Editing a minibinder against an Arf-GAP domain-containing protein

Our target was an Arf-GAP domain-containing protein from Eumetazoa, or possibly one domain of it, with this sequence: MSSRADKAAKGQKDKHHAILRELVQEPTNKTCAECLAKGPRWSSWSLGVFVCIRCAGIHRNLGVHISKMKSIDLDSWTPEQLQNVLRWGNKRAAEYYECYLPKDFTRPQATHALEAFIRNKYEKKLYIKKDGEPPENPQSKVDRLKNDSREDKEKEKKTTSTASRQRRAEKKVDLSK

We started from this minibinder of 74 residues: MADLLYEALQEVVQYKADQGFSERQKRRIRREVMRRITPEKIDRLLEKAEKSDNPVDAVFDAGERLFKEALREQ

The predicted pose of the binder on its target:
């Protein structure tokens, strides 16, 4: 396990974790997107939000077609997954998905009620901004990741069109190096 | 990493216990689970998670198994 490949992979994982740790320190990301519990350590990378363990479990139950979960601390993140959480974050996700919450809305605290709220928000999309657009790409942080990964990803896409069976982004060697 | 995985397992067990158990039952379940988390189980879970396409599911599945075992032993 002391090969150069192992050392390089560990270095990339450490860079991704550093970016994620900085990101979760932003004021709106320091609390769970759903229940506002402090110190979320889990994320829906597809929705771009950071959540506590309880809400991570609820997100798992939604299914991968709605929410794709990762841990902030235990998982390796691809540049695309990092790009998406950099693009969204809890603030922008709330502005989009919670745009039309009722005026007297009170966030549920009981797990069952919270599960219903989360399904209403992301599965049924009851409060979504109907004519809204996704957030624009946050250029400064994405540019650091793109220099290491997106240019290689563009070349890898053209090269791996015949290797479509490896659709898992984290297997792209050029992106990880 | 082992410490982070240990904390994640405890969080999953707490999440499962919060779904329908009294405070007394929750405390008992937590104690039983903590007795069952050994360094060997942590090492095996780390190895499994590193090889898994979905480490989050591996951690949740392990936590759910620990939860069920703690219930069954009582």
């Amino acid at each position: 396990m002391s090969s150069r490949a192992d050392k390089a992979a560990k270095g990339q994982k450490d860079k991704h974790h550093a970016i994620l740790r900085e990101l979760v320190q932003e004021p709106t990301n320091k609390t769970c997107a759903e229940c506002l519990a402090k110190g979320p350590r889990w994320s829906s990378w597809s929705l771009g939000v950071f959540v506590c363990i309880r809400c991570a479990g609820i997100h798992r139950n939604l299914g991968v077609h709605i929410s794709k979960m990762k841990s902030i601390d235990l998982d390796s993140w691809t540049p695309e997954q990092l790009q998406n959480v950099l693009r969204w974050g809890n603030k922008r996700a709330a502005e989009y998905y919670e745009c039309y919450l009722p005026k007297d809305f009170t966030r549920p605290q009981a797990t069952h009620a919270l599960e219903a709220f989360i399904r209403n928000k992301y599965e049924k999309k009851l409060y979504i901004k109907k004519d809204g657009e996704p957030p624009e790409n946050p250029q400064s942080k994405v540019d650091r990741l793109k220099n290491d990964s997106r240019e290689d990803k563009e070349k890898e896409k053209k090269t791996t069109s015949t290797a479509s069976r490896q659709r898992r982004a984290e297997k792209k060697v050029d992106l990880s190096k | 990493m082992a410490d982070l995985l240990y904390e994640a397992l405890q969080e999953v067990v707490q999440y499962k216990a919060d779904q329908g158990f009294s405070e007394r039952q929750k405390r008992r379940i937590r104690r039983e689970v903590m007795r069952r988390i050994t360094p060997e189980k942590i090492d095996r879970l780390l190895e499994k998670a590193e090889k898994s396409d979905n480490p989050v599911d591996a951690v949740f599945d392990a936590g759910e198994r620990l939860f069920k075992e703690a219930l069954r032993e009582q």

The site on the target brought together Ile53, Arg54, Ala56, Gly57 and Arg60 on a helical surface, Trp42, Met69, Lys70 and Ser71 on strands, and Asp73, Leu74 and Asp75 in a loop, with Thr111 at the edge. The binder met it mainly with its first and fourth helices. Every structure and every effect I describe came from computation, and none was measured. A script chose the edits, and each step was compared with the best design up to that point, which I will call the template.

The first step put asparagine in place of the binder's Tyr15 and alanine in place of its Phe60. For this variant, binding probably deteriorated. Tyr15, on the first helix, had rested against the target's Arg54 and Gly57. Phe60, on the fourth, had lain across the target's Trp42, Ile53, Ala56, Gly57 and Arg60. With both rings gone, the binder could not be placed reliably. Losing that much buried surface was a plausible cause, though the blame could not be divided.

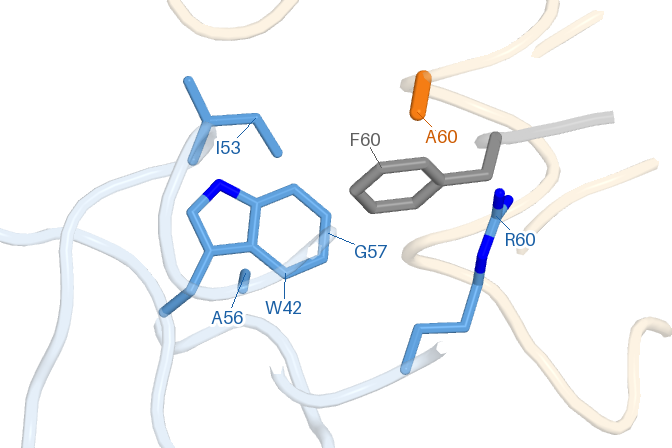
Alanine in place of Phe60 beside the target's Trp42, Ile53 and Arg60, with the old side chain gray, the new one orange and target residues blue. Each close-up shows one of several predicted models, with close polar atoms joined by dashes; some don't hold up in repeat predictions, and the text doesn't count them.

Next came glycine in place of Asp53, in the binder's loop before the fourth helix. Compared with the template, this binder showed a predicted gain in affinity. The aspartate had made no lasting contact, whereas the glycine grazed the target's Asp75, and the binder's Pro55 now reached the target's Leu74. Glycine allows backbone angles that other residues resist, so it may have let the two loops settle together. This became the template.

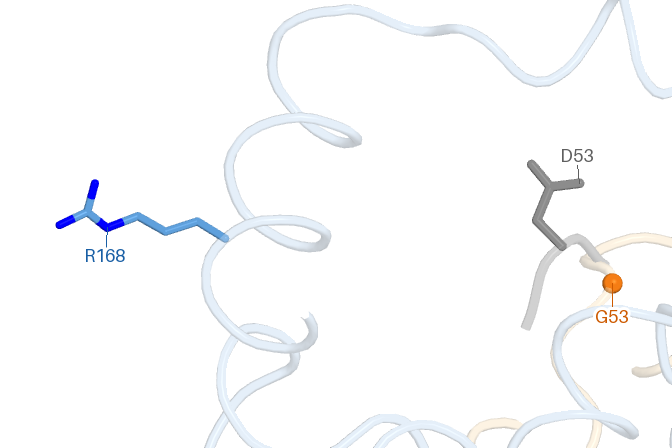
Glycine in place of Asp53, with the target's Arg168.

The third step put arginine in place of Glu11, on the binder's first helix. On this prediction, the edit would make binding weaker. Both side chains leaned on the target's Ile53, so the contacts did not explain the loss. Perhaps an acid was better suited to a site already rich in arginine. Glu11 stayed.

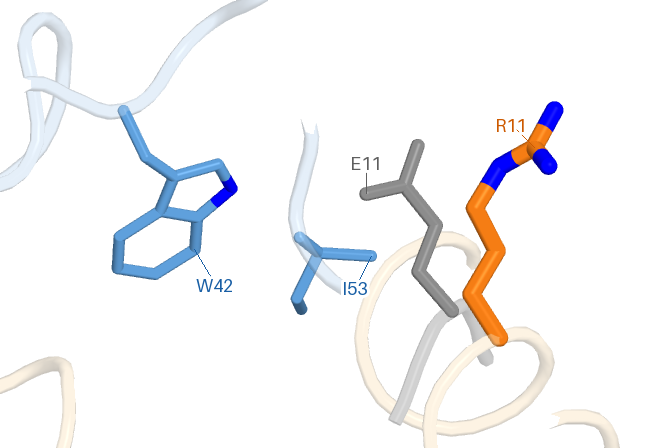
Arginine in place of Glu11, with the target's Trp42 and Ile53.

Then we had aspartate in place of the binder's Leu4 and glutamine in place of its Phe60. Against the template, this variant was expected to bind far more weakly. Leu4, early in the first helix, had lain against the target's Asp73, and Phe60 had covered the target's helical surface. The variant had no dependable docked position. An acid beside an acid, or a polar amide on a largely nonpolar patch, could each have done harm, and neither edit was kept.

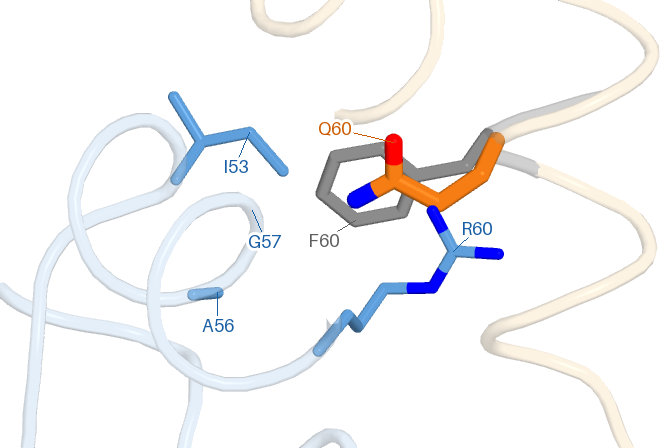
Glutamine in place of Phe60, laid onto the earlier pose, with the target's Ile53, Ala56, Gly57 and Arg60.

The fifth step assessed threonine in place of the binder's Glu11 and histidine in place of its Asp57. The result fell far below the template in predicted binding. Glu11 had rested on the target's Ile53, while Asp57, on the fourth helix, had formed a salt bridge with the target's Arg60. The modelled complex was too uncertain to read new contacts from. Histidine is mostly neutral and would be a poor substitute in that salt bridge, but threonine could also have contributed. Both acids stayed.

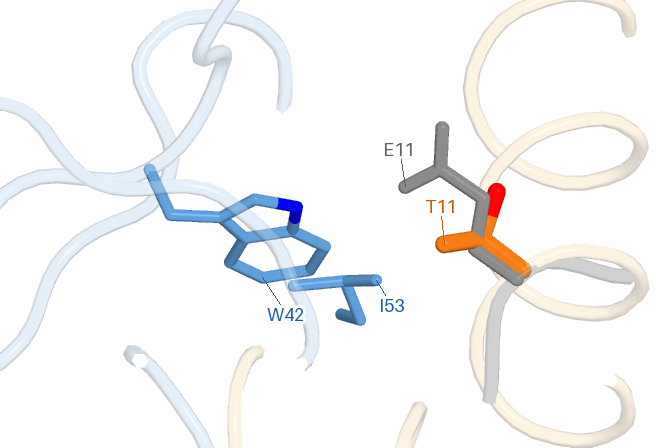
Threonine in place of Glu11, laid onto the earlier pose, with the target's Trp42 and Ile53.

For glutamine in place of the binder's Ala8, together with tyrosine in place of its Asp61, the computed verdict was reduced binding. Ala8, on the first helix, had sat against the target's Trp42. Glutamine kept that contact, reached the target's Leu74 and hydrogen bonded to its Ser71, while the binder's Glu7 paired with the target's Arg41. On the fourth helix, Asp61 had brushed the target's Arg60, and tyrosine found no stable partner. The added contacts brought no benefit overall, and the template stood.

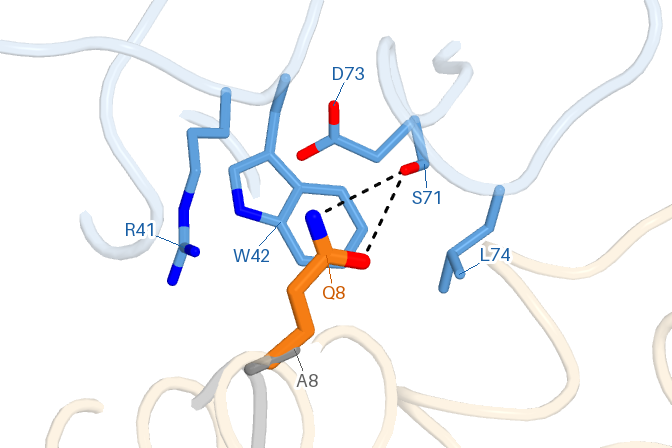
Glutamine in place of Ala8, with the target's Arg41, Trp42, Ser71 and Leu74.

With glutamate in place of both Gly53 and Val56 in the binder, binding probably worsened. Val56, near the start of the fourth helix, had nestled among the target's Trp42, Arg60, Met69, Lys70 and Ser71. Glutamate there formed a salt bridge with that arginine but let go of the methionine and serine. The binder's Glu53 lost glycine's light touch on the target's Asp75, and its Met1 left the target's Leu74, although the pairing of Glu7 with the target's Arg41 appeared again. Restoring an acid to the loop may have undone the earlier gain. The pair was set aside.

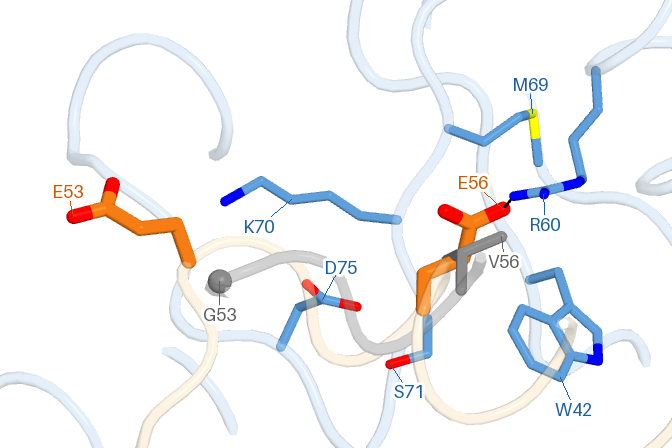
Glutamate in place of Val56 and Gly53, with the target's Trp42, Arg60, Met69, Lys70 and Asp75.

The eighth step put glutamate alone in place of the binder's Ala8. Relative to the template, it showed a modelled loss of affinity. Where alanine had simply met the target's Trp42, glutamate also reached Leu74 and formed a salt bridge with Arg41, as did the binder's Glu7. But it came close to the like charge of the target's Asp73, and the binder shifted position. Since glutamine had also appeared in a losing design, I suspected crowding as well as repulsion. Ala8 stayed.

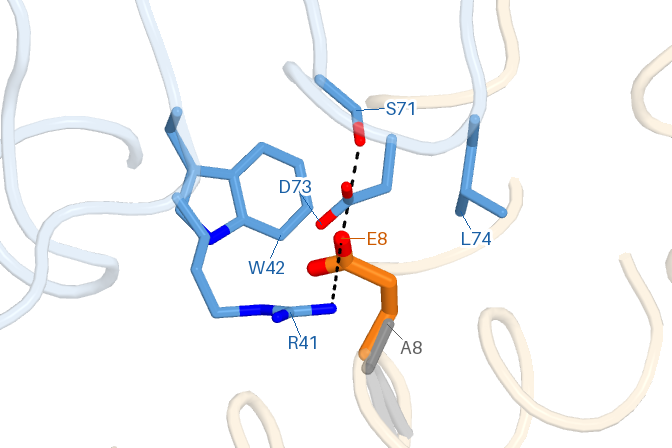
Glutamate in place of Ala8, with the old binder laid onto the new pose beside the target's Arg41, Trp42 and Asp73.

We then had alanine in place of the binder's Pro55 and glutamate in place of its Val56. On this prediction, the pair would make binding stronger. Alanine kept proline's contact with the target's Leu74. Glu56 again bridged to the target's Arg60, this time holding on to Met69 as well as Trp42 and Lys70. Both new residues made backbone hydrogen bonds to the target's Asp75, while the binder's Val12 slipped off the target's Ile53.

Proline has no backbone amide hydrogen, so replacing it may have let the start of the helix offer its free amides to that aspartate. Notice that the same Glu56 had belonged to a losing pair earlier, so its company mattered. Both edits entered the template.

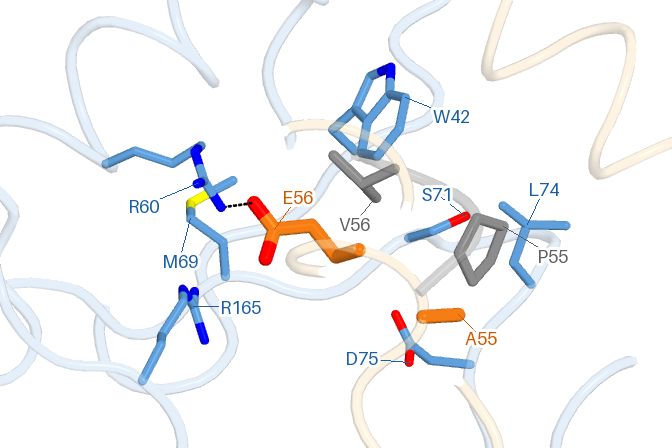
Glutamate in place of Val56 and alanine in place of Pro55, with the target's Trp42, Arg60, Met69, Leu74 and Asp75.

The tenth step put proline in place of the binder's Met1 and valine in place of its Tyr15. Set against the template, this variant was predicted to bind more tightly. At the tip of the chain, proline only skimmed the target's Leu74, on which methionine had rested. Valine kept the target's Arg54 but gave up its Ile53 and Gly57, and the binder's Val12 returned to that isoleucine. The binder's Leu4 left the target's Asp73, and both Ala8's packing and Glu11's hydrogen bond to the target's Trp42 fell away. These mostly lost contacts did not explain the gain, but the tyrosine was evidently dispensable. Both edits were carried forward.

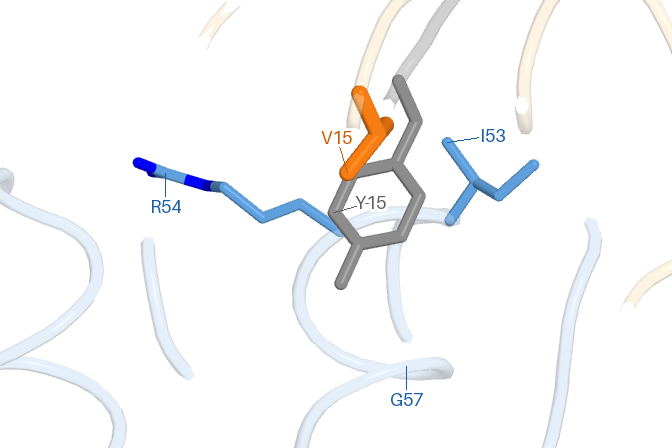
Valine in place of Tyr15, with the target's Ile53, Arg54 and Gly57.

Next we assessed tyrosine in place of the binder's Gly53 and leucine in place of its Phe60. This design underperformed the template by a wide margin in the prediction, and no trustworthy arrangement emerged. Leucine is hydrophobic, but it may have lacked the broad, flat face that phenylalanine laid between the target's Trp42 and Arg60. Tyrosine also put bulk where glycine had grazed the target's Asp75, so either edit could have been responsible. Neither was kept.

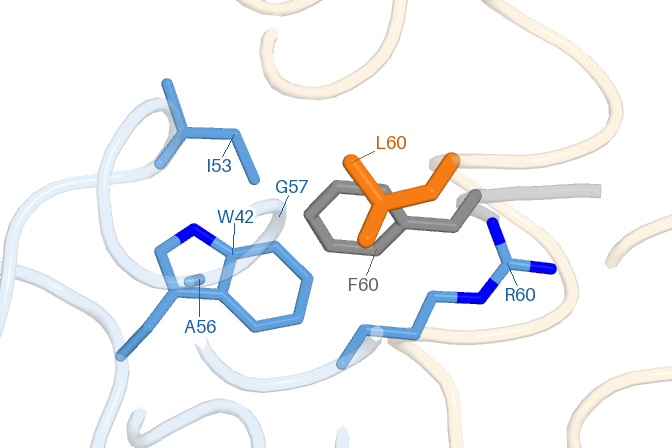
Leucine in place of Phe60, with the target's Trp42, Ile53, Ala56, Gly57 and Arg60.

The verdict on lysine in place of the binder's Gly53, with methionine in place of its Val59, was greatly reduced binding, as modelled. Lysine, like glycine, only brushed the target's Asp75, with no salt bridge. On the fourth helix, methionine pressed against the target's Trp42 and Leu74, which valine had just reached. The binder moved, and its Leu4 regained the target's Asp73. The longer side chain may have levered it out of position, or the loop may have missed its glycine. The template was unchanged.

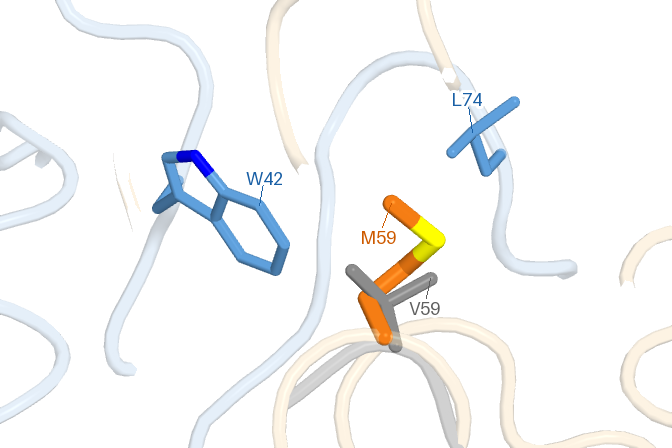
Methionine in place of Val59, with the target's Trp42 and Leu74.

For the variant with serine in place of the binder's Asn54 and arginine in place of its Lys68, binding probably improved. In the loop, serine touched the target's Asp75 as lightly as asparagine had. Far along the fourth helix, neither lysine nor arginine engaged the target. The visible change was that the binder's Val59 now sat against the target's Trp42. Serine often caps the start of a helix and might have adjusted its seating, but neither edit was tested alone. Both joined the template.

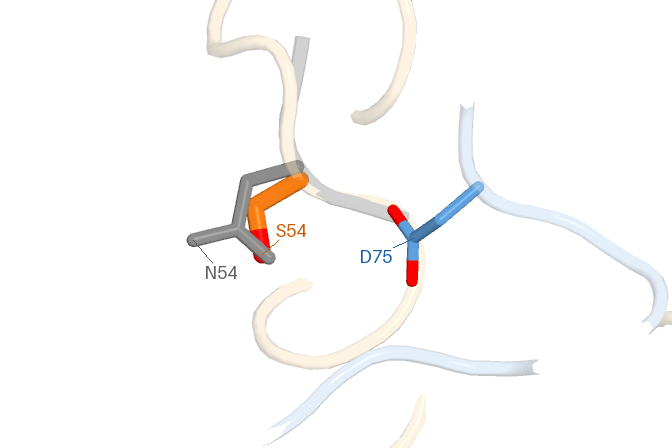
Serine in place of Asn54, with the target's Asp75.

The fourteenth step put methionine in place of the binder's Ala8 and arginine in place of its Leu71. Compared with the template, it showed a predicted loss of affinity. Methionine rested on the target's Trp42 and Leu74, which alanine had only skimmed, and the binder's Glu7 and Glu11 formed salt bridges with the target's Arg41. Position 71, late in the fourth helix, stayed clear of the target. Amide, acid and now nonpolar replacements for Ala8 had all appeared in losing designs, which suggested that size was the difficulty. Neither edit was kept.

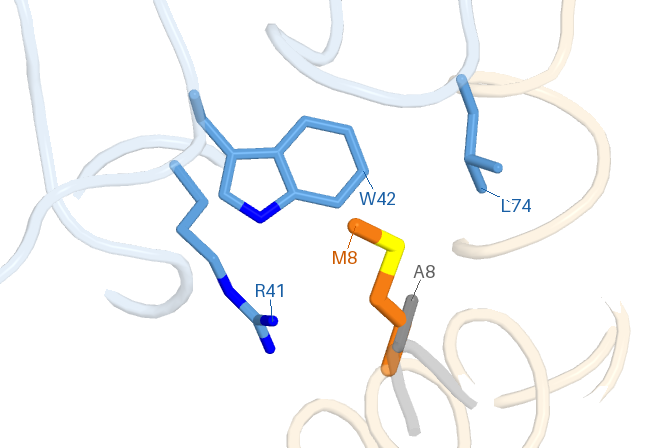
Methionine in place of Ala8, with the target's Arg41, Trp42 and Leu74.

Then came glutamate in place of the binder's Gln19 and valine in place of its Ile29. On this prediction, they would weaken binding. Position 19, in a loop, grazed the target's Thr111 either way, and position 29, on the second helix, had no steady contact. The interface offered no explanation, though valine might have supported the binder's own fold less well. The template stood.

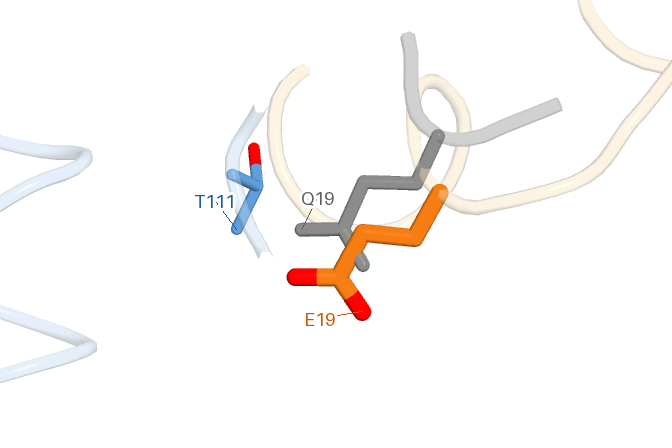
Glutamate in place of Gln19, with the target's Thr111.

With arginine in place of the binder's Lys48, the variant and the template were expected to bind about equally. This position on the third helix had no lasting contact with the target before or after, and the charge was conserved. Lys48 stayed.

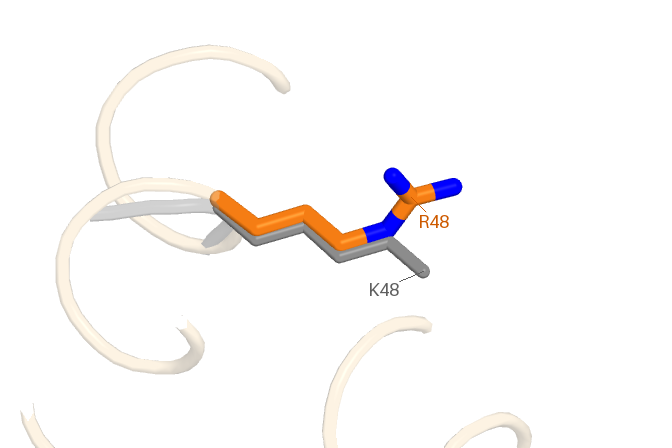
Arginine in place of Lys48, with no target residue close enough to be drawn.

The best design overall was therefore the template from the thirteenth step, carrying Pro1, Val15, Gly53, Ser54, Ala55, Glu56 and Arg68. Its interface was confidently modelled, and its predicted binding was far better than that of the starting design.

Its sequence was: PADLLYEALQEVVQVKADQGFSERQKRRIRREVMRRITPEKIDRLLEKAEKSGSAEDAVFDAGERLFREALREQ

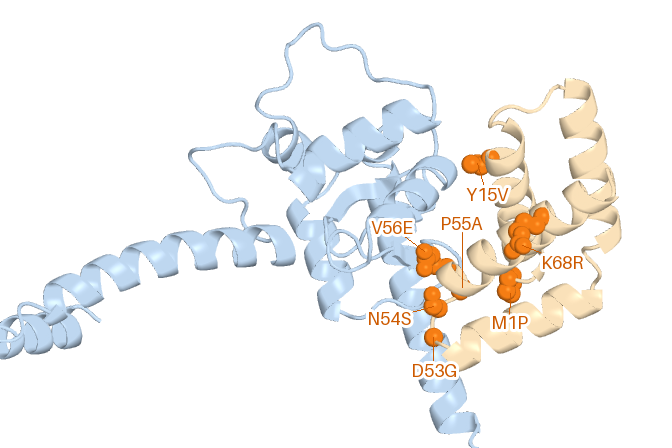
The whole final complex, with the target pale blue, the binder pale orange and side chains that differ from the start as orange spheres.

So what did this target want? The predictions favored a binder anchored by its fourth helix, with an aromatic ring at position 60 spread over the target's Trp42, Ile53, Ala56, Gly57 and Arg60. Every variant lacking that phenylalanine lost its reliable pose, though each carried another edit too. Around it, they favored acids at binder positions 56, 57 and 61 to pair with the target's Arg60, and a compact valine at 59 against the target's Trp42. Leading into that helix, they favored Gly53, Ser54 and Ala55, with the backbone at 55 and 56 free to hydrogen bond to the target's Asp75.

On the binder's first helix, they favored Glu11 and Val12 against the target's Ile53, valine at 15 against its Arg54, and a small alanine at 8. The things to avoid, on these predictions, were larger side chains at binder positions 8 and 53, a positive charge at 11, and giving up Asp57 or Phe60. Extra contacts were no guide in themselves, since every variant that gained a salt bridge to the target's Arg41 was predicted to bind less well than its template.